Biochemist: The target is an SGNH hydrolase-type esterase domain-containing protein from Cytophagales.

Target sequence: MFWYEEEVQALEKKVKAGSIADSPVVFYGSSSIRLWTTLAQDFPQYNTLNLGFGGSTLAACAWFFDRLVVPANPKSIIFYAGDNDLGDGRHVEEVYLFFCALTQKLQRQLPDVPLTFMAIKPSPARWAIVDRIRYANELIRKEIARYPHCHYVDSHTPMLSAACGPRPELFQADGLHLNAKGYALWREVLLKHPHIF

Starting minibinder: MSRIRGGVSREQISELARAALMFMVDLWFNDPEFPDKNMDLLDYMVEFDPFNEDDVAELYDILEERFGDNPRYREFEREFDRLLRQ

Structural biologist: Every structure and outcome here comes from comparing computed predictions, not from measurement.

Biochemist: Would the binder swaps L21A, F29H, V46I and D49Q compromise its hold?

Structural biologist: Unlikely; the predicted hold tightens, making this the template, the best design so far, on which further swaps are made. Unlike phenylalanine, H29 hydrogen-bonds to target Y96 and E143. I46 stays against target W63 and F98 while trading M1 for A59, and Q49 settles against target R90 and F98. The smaller A21 gives up target H91 and L97 to sit by E93 and E94. No swap can take the credit alone.

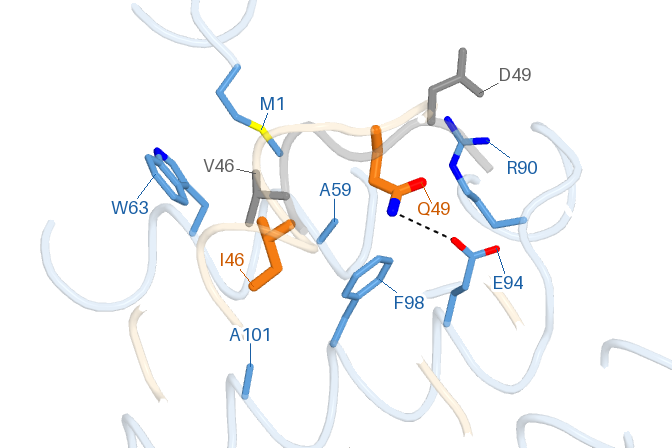
V46I and D49Q near target A59, W63, R90 and F98, with old side chains gray, new ones orange and target residues blue. Each close-up shows one of several predicted models, with close polar atoms joined by dashes; the description keeps to bonds found in a majority of the models.

Biochemist: Evaluate R18H with I46R: better binder, worse, or equivalent?

Structural biologist: Far worse in prediction, with no reliable placement. Template R18 forms a salt bridge with target E93, which histidine probably cannot keep, and R46 would bring charge against the target's aromatic W63 and F98.

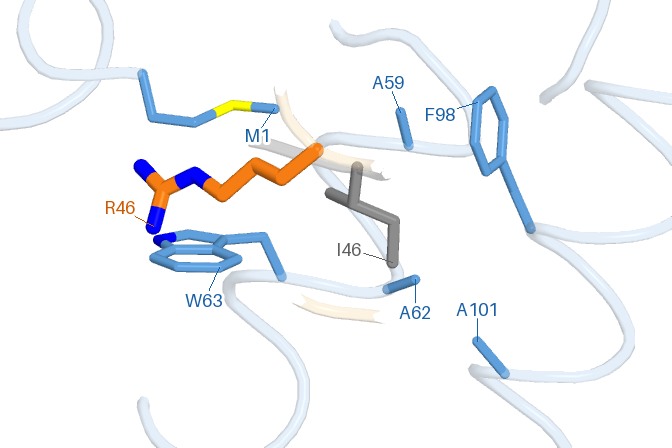
I46R laid onto the template's pose, near target A59, W63 and F98.

Biochemist: What do E15Y, A21K and D36W do to binding?

Structural biologist: Decline, predicted to be steep. No dependable pose emerges to explain it. Lysine might be too long for the space beside target E93 and E94 despite its complementary charge, and W36 replaces an aspartate that hydrogen-bonds to target Q104.

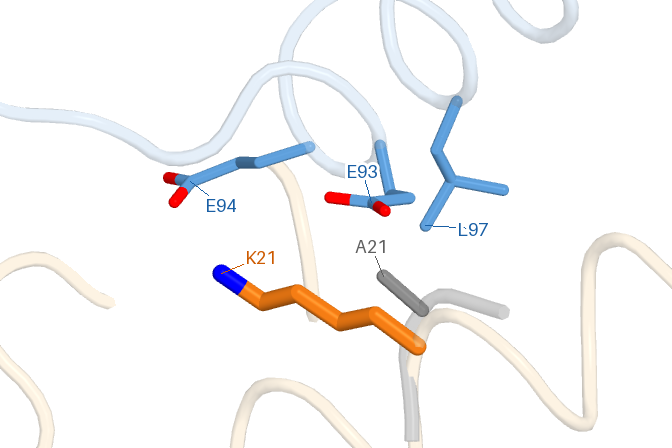
A21K beside target E93, E94 and L97.

Biochemist: Would S14Q, D36N, L42F and P50E loosen the grip?

Structural biologist: Yes, the modelled grip suffers badly, and the binder's position is uncertain. Template S14 hydrogen-bonds to target H91, and L42 rests on target L97 and A101. Larger side chains may fit neither spot.

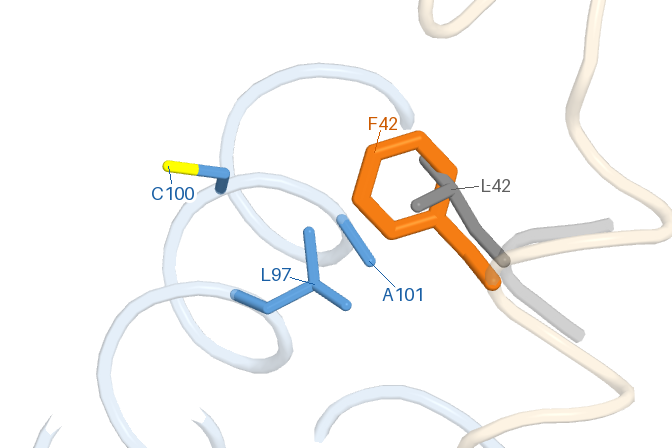
L42F overlaid on the template's pose, with target L97, C100 and A101.

Biochemist: Are A21T, H29I, P35L and L42I together better, worse, or equivalent?

Structural biologist: Much worse, by prediction, and without a convincing pose. Isoleucine cannot reproduce the hydrogen bonds from binder H29 to target Y96 and E143, though the other swaps could matter as much.

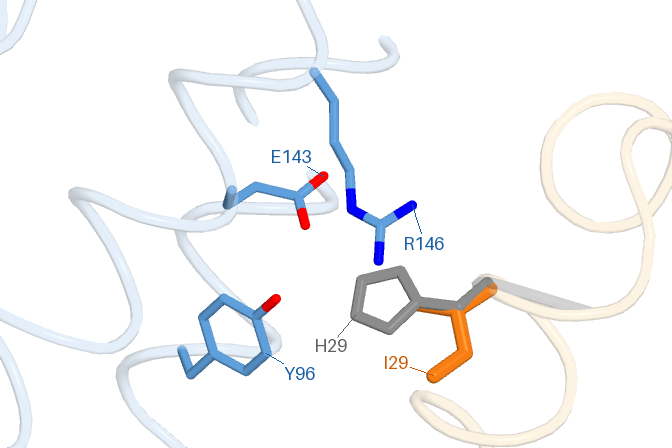
H29I laid onto the template's pose, near target Y96, E143 and R146.

Biochemist: Give me a verdict on S14E, H29E, P35N and M39T.

Structural biologist: Decline, a large one as computed. The binder shifts: E14 pairs with target K142 and E29 with target R108, replacing the earlier hydrogen bonds. Binder positions 35 and 39 lose steady contact, and W28 leaves target C100. The new salt bridges apparently cannot compensate.

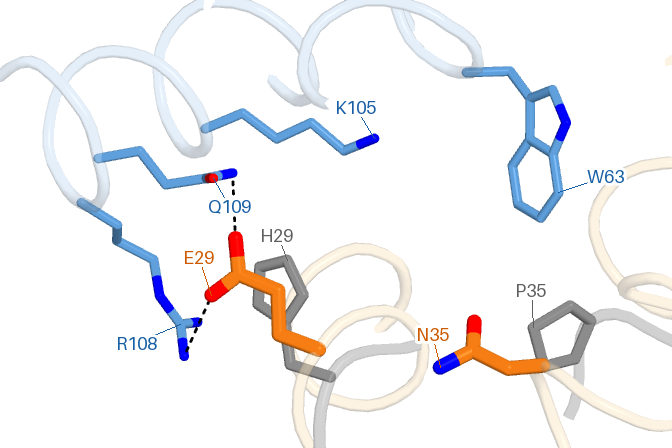
H29E and P35N, with the old binder laid onto the new pose, near target K105, R108 and Q109.

Biochemist: Would reverting with A21L, H29F and Q49D weaken the hold?

Structural biologist: Yes, the predicted hold weakens. L21 regains target H91, but F29 lacks the hydrogen bonds to target Y96 and E143, and D49 only grazes target R90. Since binder I46 stays, this trial suggests that A21, H29 and Q49 help as a group.

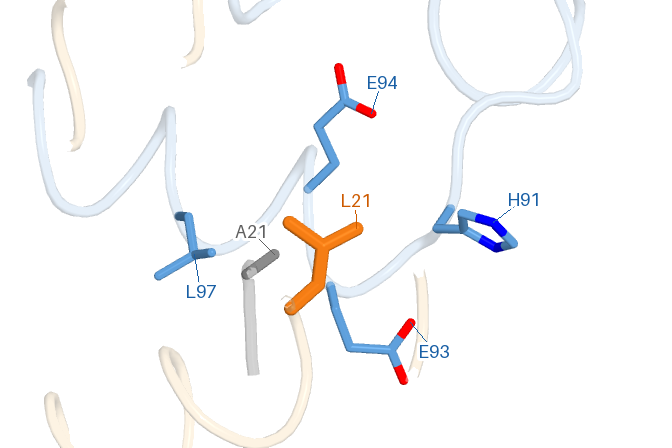
A21L among target H91, E93, E94 and L97.

Biochemist: How does S14E with L42Q compare: better, worse, or the same?

Structural biologist: Far worse as modelled, with no trustworthy arrangement. Glutamine would put a polar amide against the target's nonpolar L97 and A101, while glutamate may disrupt the serine's bonding to target H91.

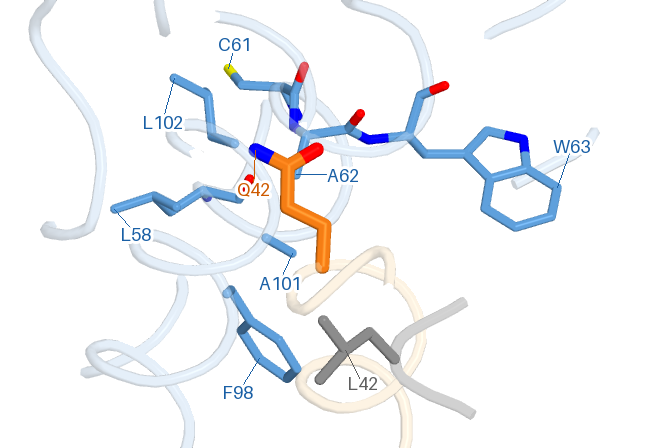
L42Q overlaid on the template's pose, near target F98, A101 and L102.

Biochemist: Sum up P35R with D43E.

Structural biologist: Improvement, in the prediction, so this becomes the template. Where proline leaned on target Q104, R35 makes a backbone hydrogen bond with it, though close to the positive target R146. E43 loses aspartate's salt bridge to target K105, and binder D36 loses its bond to Q104. These mixed changes don't clearly explain the gain.

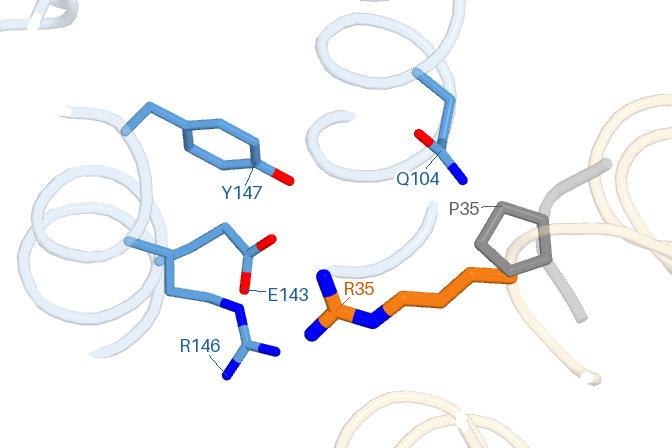
P35R with target Q104, E143, R146 and Y147.

Biochemist: Would A21H, M24Y and Q49E compromise binding?

Structural biologist: Yes, severely, according to the prediction. Yet H21 hydrogen-bonds to target E94, Y24 keeps methionine's contact with target L97, and E49 forms a salt bridge with target R90. Binder W28 loses packing against target E143, and R35 trades target Q104 for E143 and R146, but the contacts don't account for so large a drop.

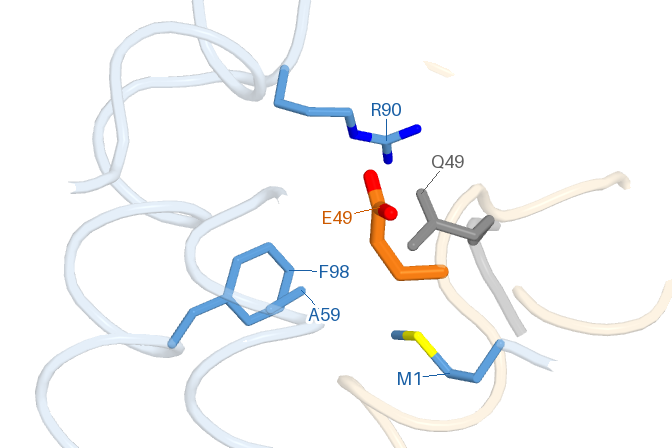
Q49E near target A59, R90 and F98.

Biochemist: Evaluate V25R, L42D and F51A against the template.

Structural biologist: A far worse binder is predicted, in a shifted pose. Binder positions 25 and 42 both leave target L97, with R25 lying against target Y96 and L139 and D42 against target K105. Charges probably suit that hydrophobic patch poorly. A51 loses only a glancing contact with target R90.

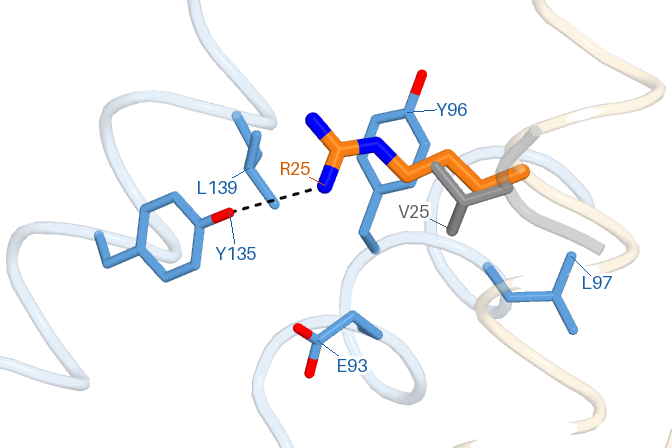
V25R with target Y96, L97 and L139.

Biochemist: A verdict on M22R, P50L and F51R?

Structural biologist: Improvement, as computed, and all three enter the template. Locally little changes: R22 lies against target E93 as methionine did, while L50 and R51 only skim the target. Elsewhere, binder R35 gains a salt bridge to target E143 and contact with R146, and binder Q49 adds a backbone hydrogen bond to target R90. The benefit may be indirect.

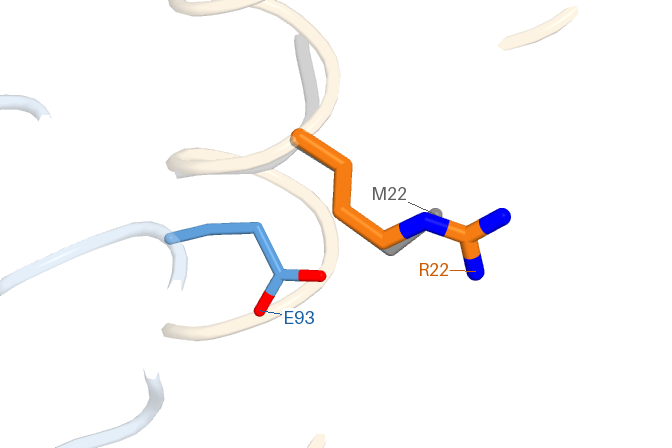
M22R beside target E93.

Biochemist: Would R18S with R35Q loosen the hold?

Structural biologist: Yes, a looser hold is expected. S18 still touches target H91 and Q35 hydrogen-bonds to target Q104, but the salt bridges to target E93 and E143 disappear. Those acids seem to favor long, positive partners, although this trial cannot separate the two losses.

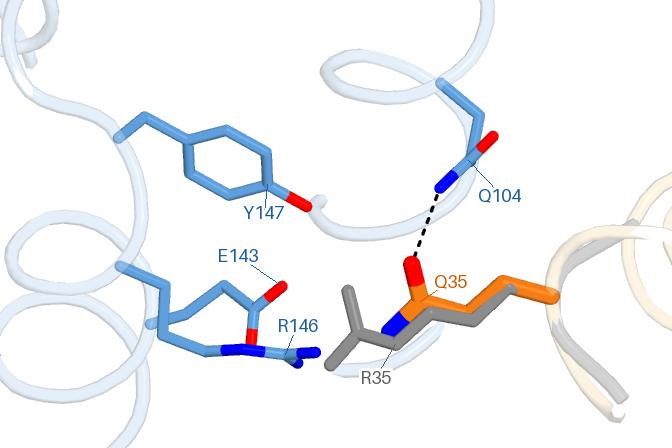
R35Q near target Q104, E143, R146 and Y147.

Biochemist: Better, worse, or equivalent with R18M, V25L, L42R and E43R?

Structural biologist: Much worse in prediction, and the binder finds no clear position. M18 cannot form a salt bridge with target E93, R42 would bring charge onto target L97, C100 and A101, and R43 may repel target K105.

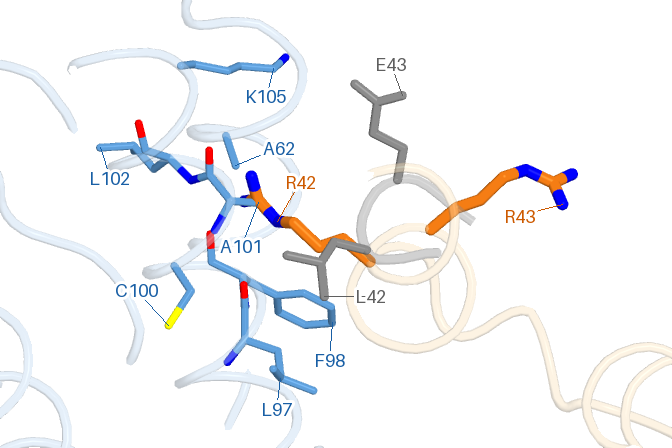
L42R and E43R laid onto the template's pose, near target L97, A101 and K105.

Biochemist: Describe A21L, H29F, I46Y and Q49D.

Structural biologist: Decline, and the predicted fall is large. F29 loses the hydrogen bond to target Y96, D49 lets go of target R90, and binder S14 no longer bonds to target H91. Y46 still meets target W63 and F98. The same reversions cost less without I46Y, so its bulk may add harm, but that was on an earlier template.

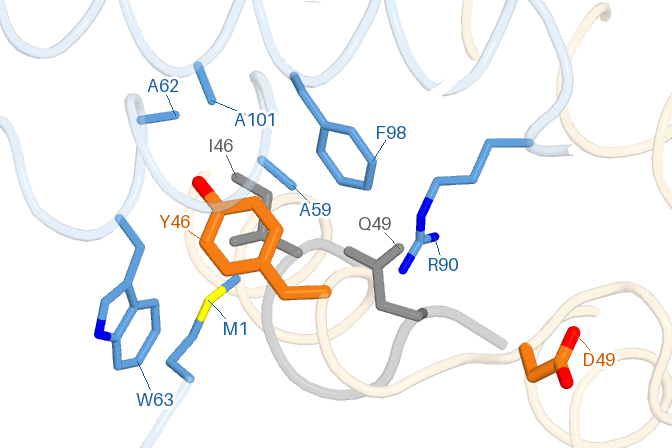
I46Y and Q49D with target A59, W63, R90 and F98.

Biochemist: Would W28Y, L42W and M45I compromise the hold?

Structural biologist: Yes, the modelled hold is weaker. Y28 hydrogen-bonds to target E143 and Y147 but loses Q104, W42 keeps leucine's partners, and I45 moves from target E94 and L97 to F98. Binder R35 loses its salt bridge, and M39 leaves target A101, so disturbed neighbors may be the cost.

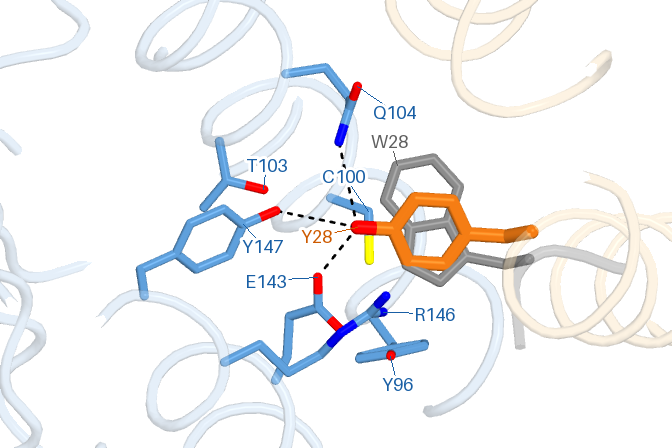
W28Y among target C100, Q104, E143 and Y147.

Biochemist: Which design comes out best overall?

Structural biologist: The template carrying L21A, M22R, F29H, P35R, D43E, V46I, D49Q, P50L and F51R. It is predicted to bind far better than the start, with a confidently modelled interface.

Final sequence: MSRIRGGVSREQISELARAAARFMVDLWHNDPEFRDKNMDLLEYMIEFQLRNEDDVAELYDILEERFGDNPRYREFEREFDRLLRQ

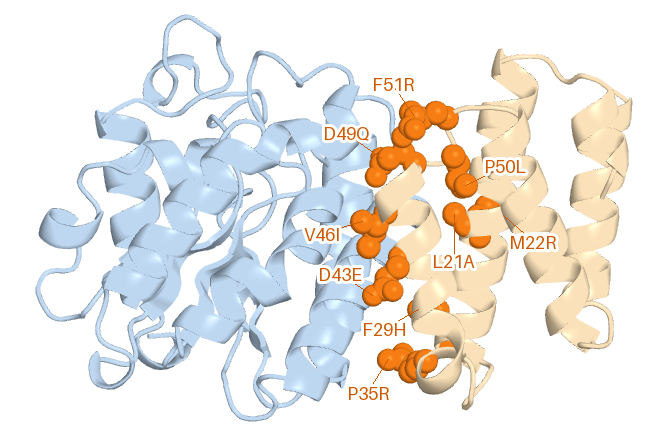
The final complex, with the target pale blue, the binder pale orange and side chains that differ from the start as orange spheres.

Biochemist: What does this target want from a binder?

Structural biologist: The predictions favor a hydrophobic center presented by two helices. Binder M24, V25, W28, M39, L42 and M45 cover the target around Y96, L97, C100 and A101, while binder I46 fits against target A59, W63 and F98.

Around that center, they favor matched polar partners: arginines at binder positions 18 and 35 for target E93 and E143, and hydrogen bonds from binder S14, W28, H29 and Q49 to target H91, E143, Y96 and R90, respectively. A small alanine at binder position 21 appears to suit the space by target E93 and E94.

They disfavor variants that put charge at binder positions 25, 42 or 46, enlarge A21, make position 49 acidic or remove the salt-bridging arginines. Every variant replacing binder L42 also fares worse, even with another hydrophobic residue. Because the swaps come in groups, each preference for a single position remains an inference.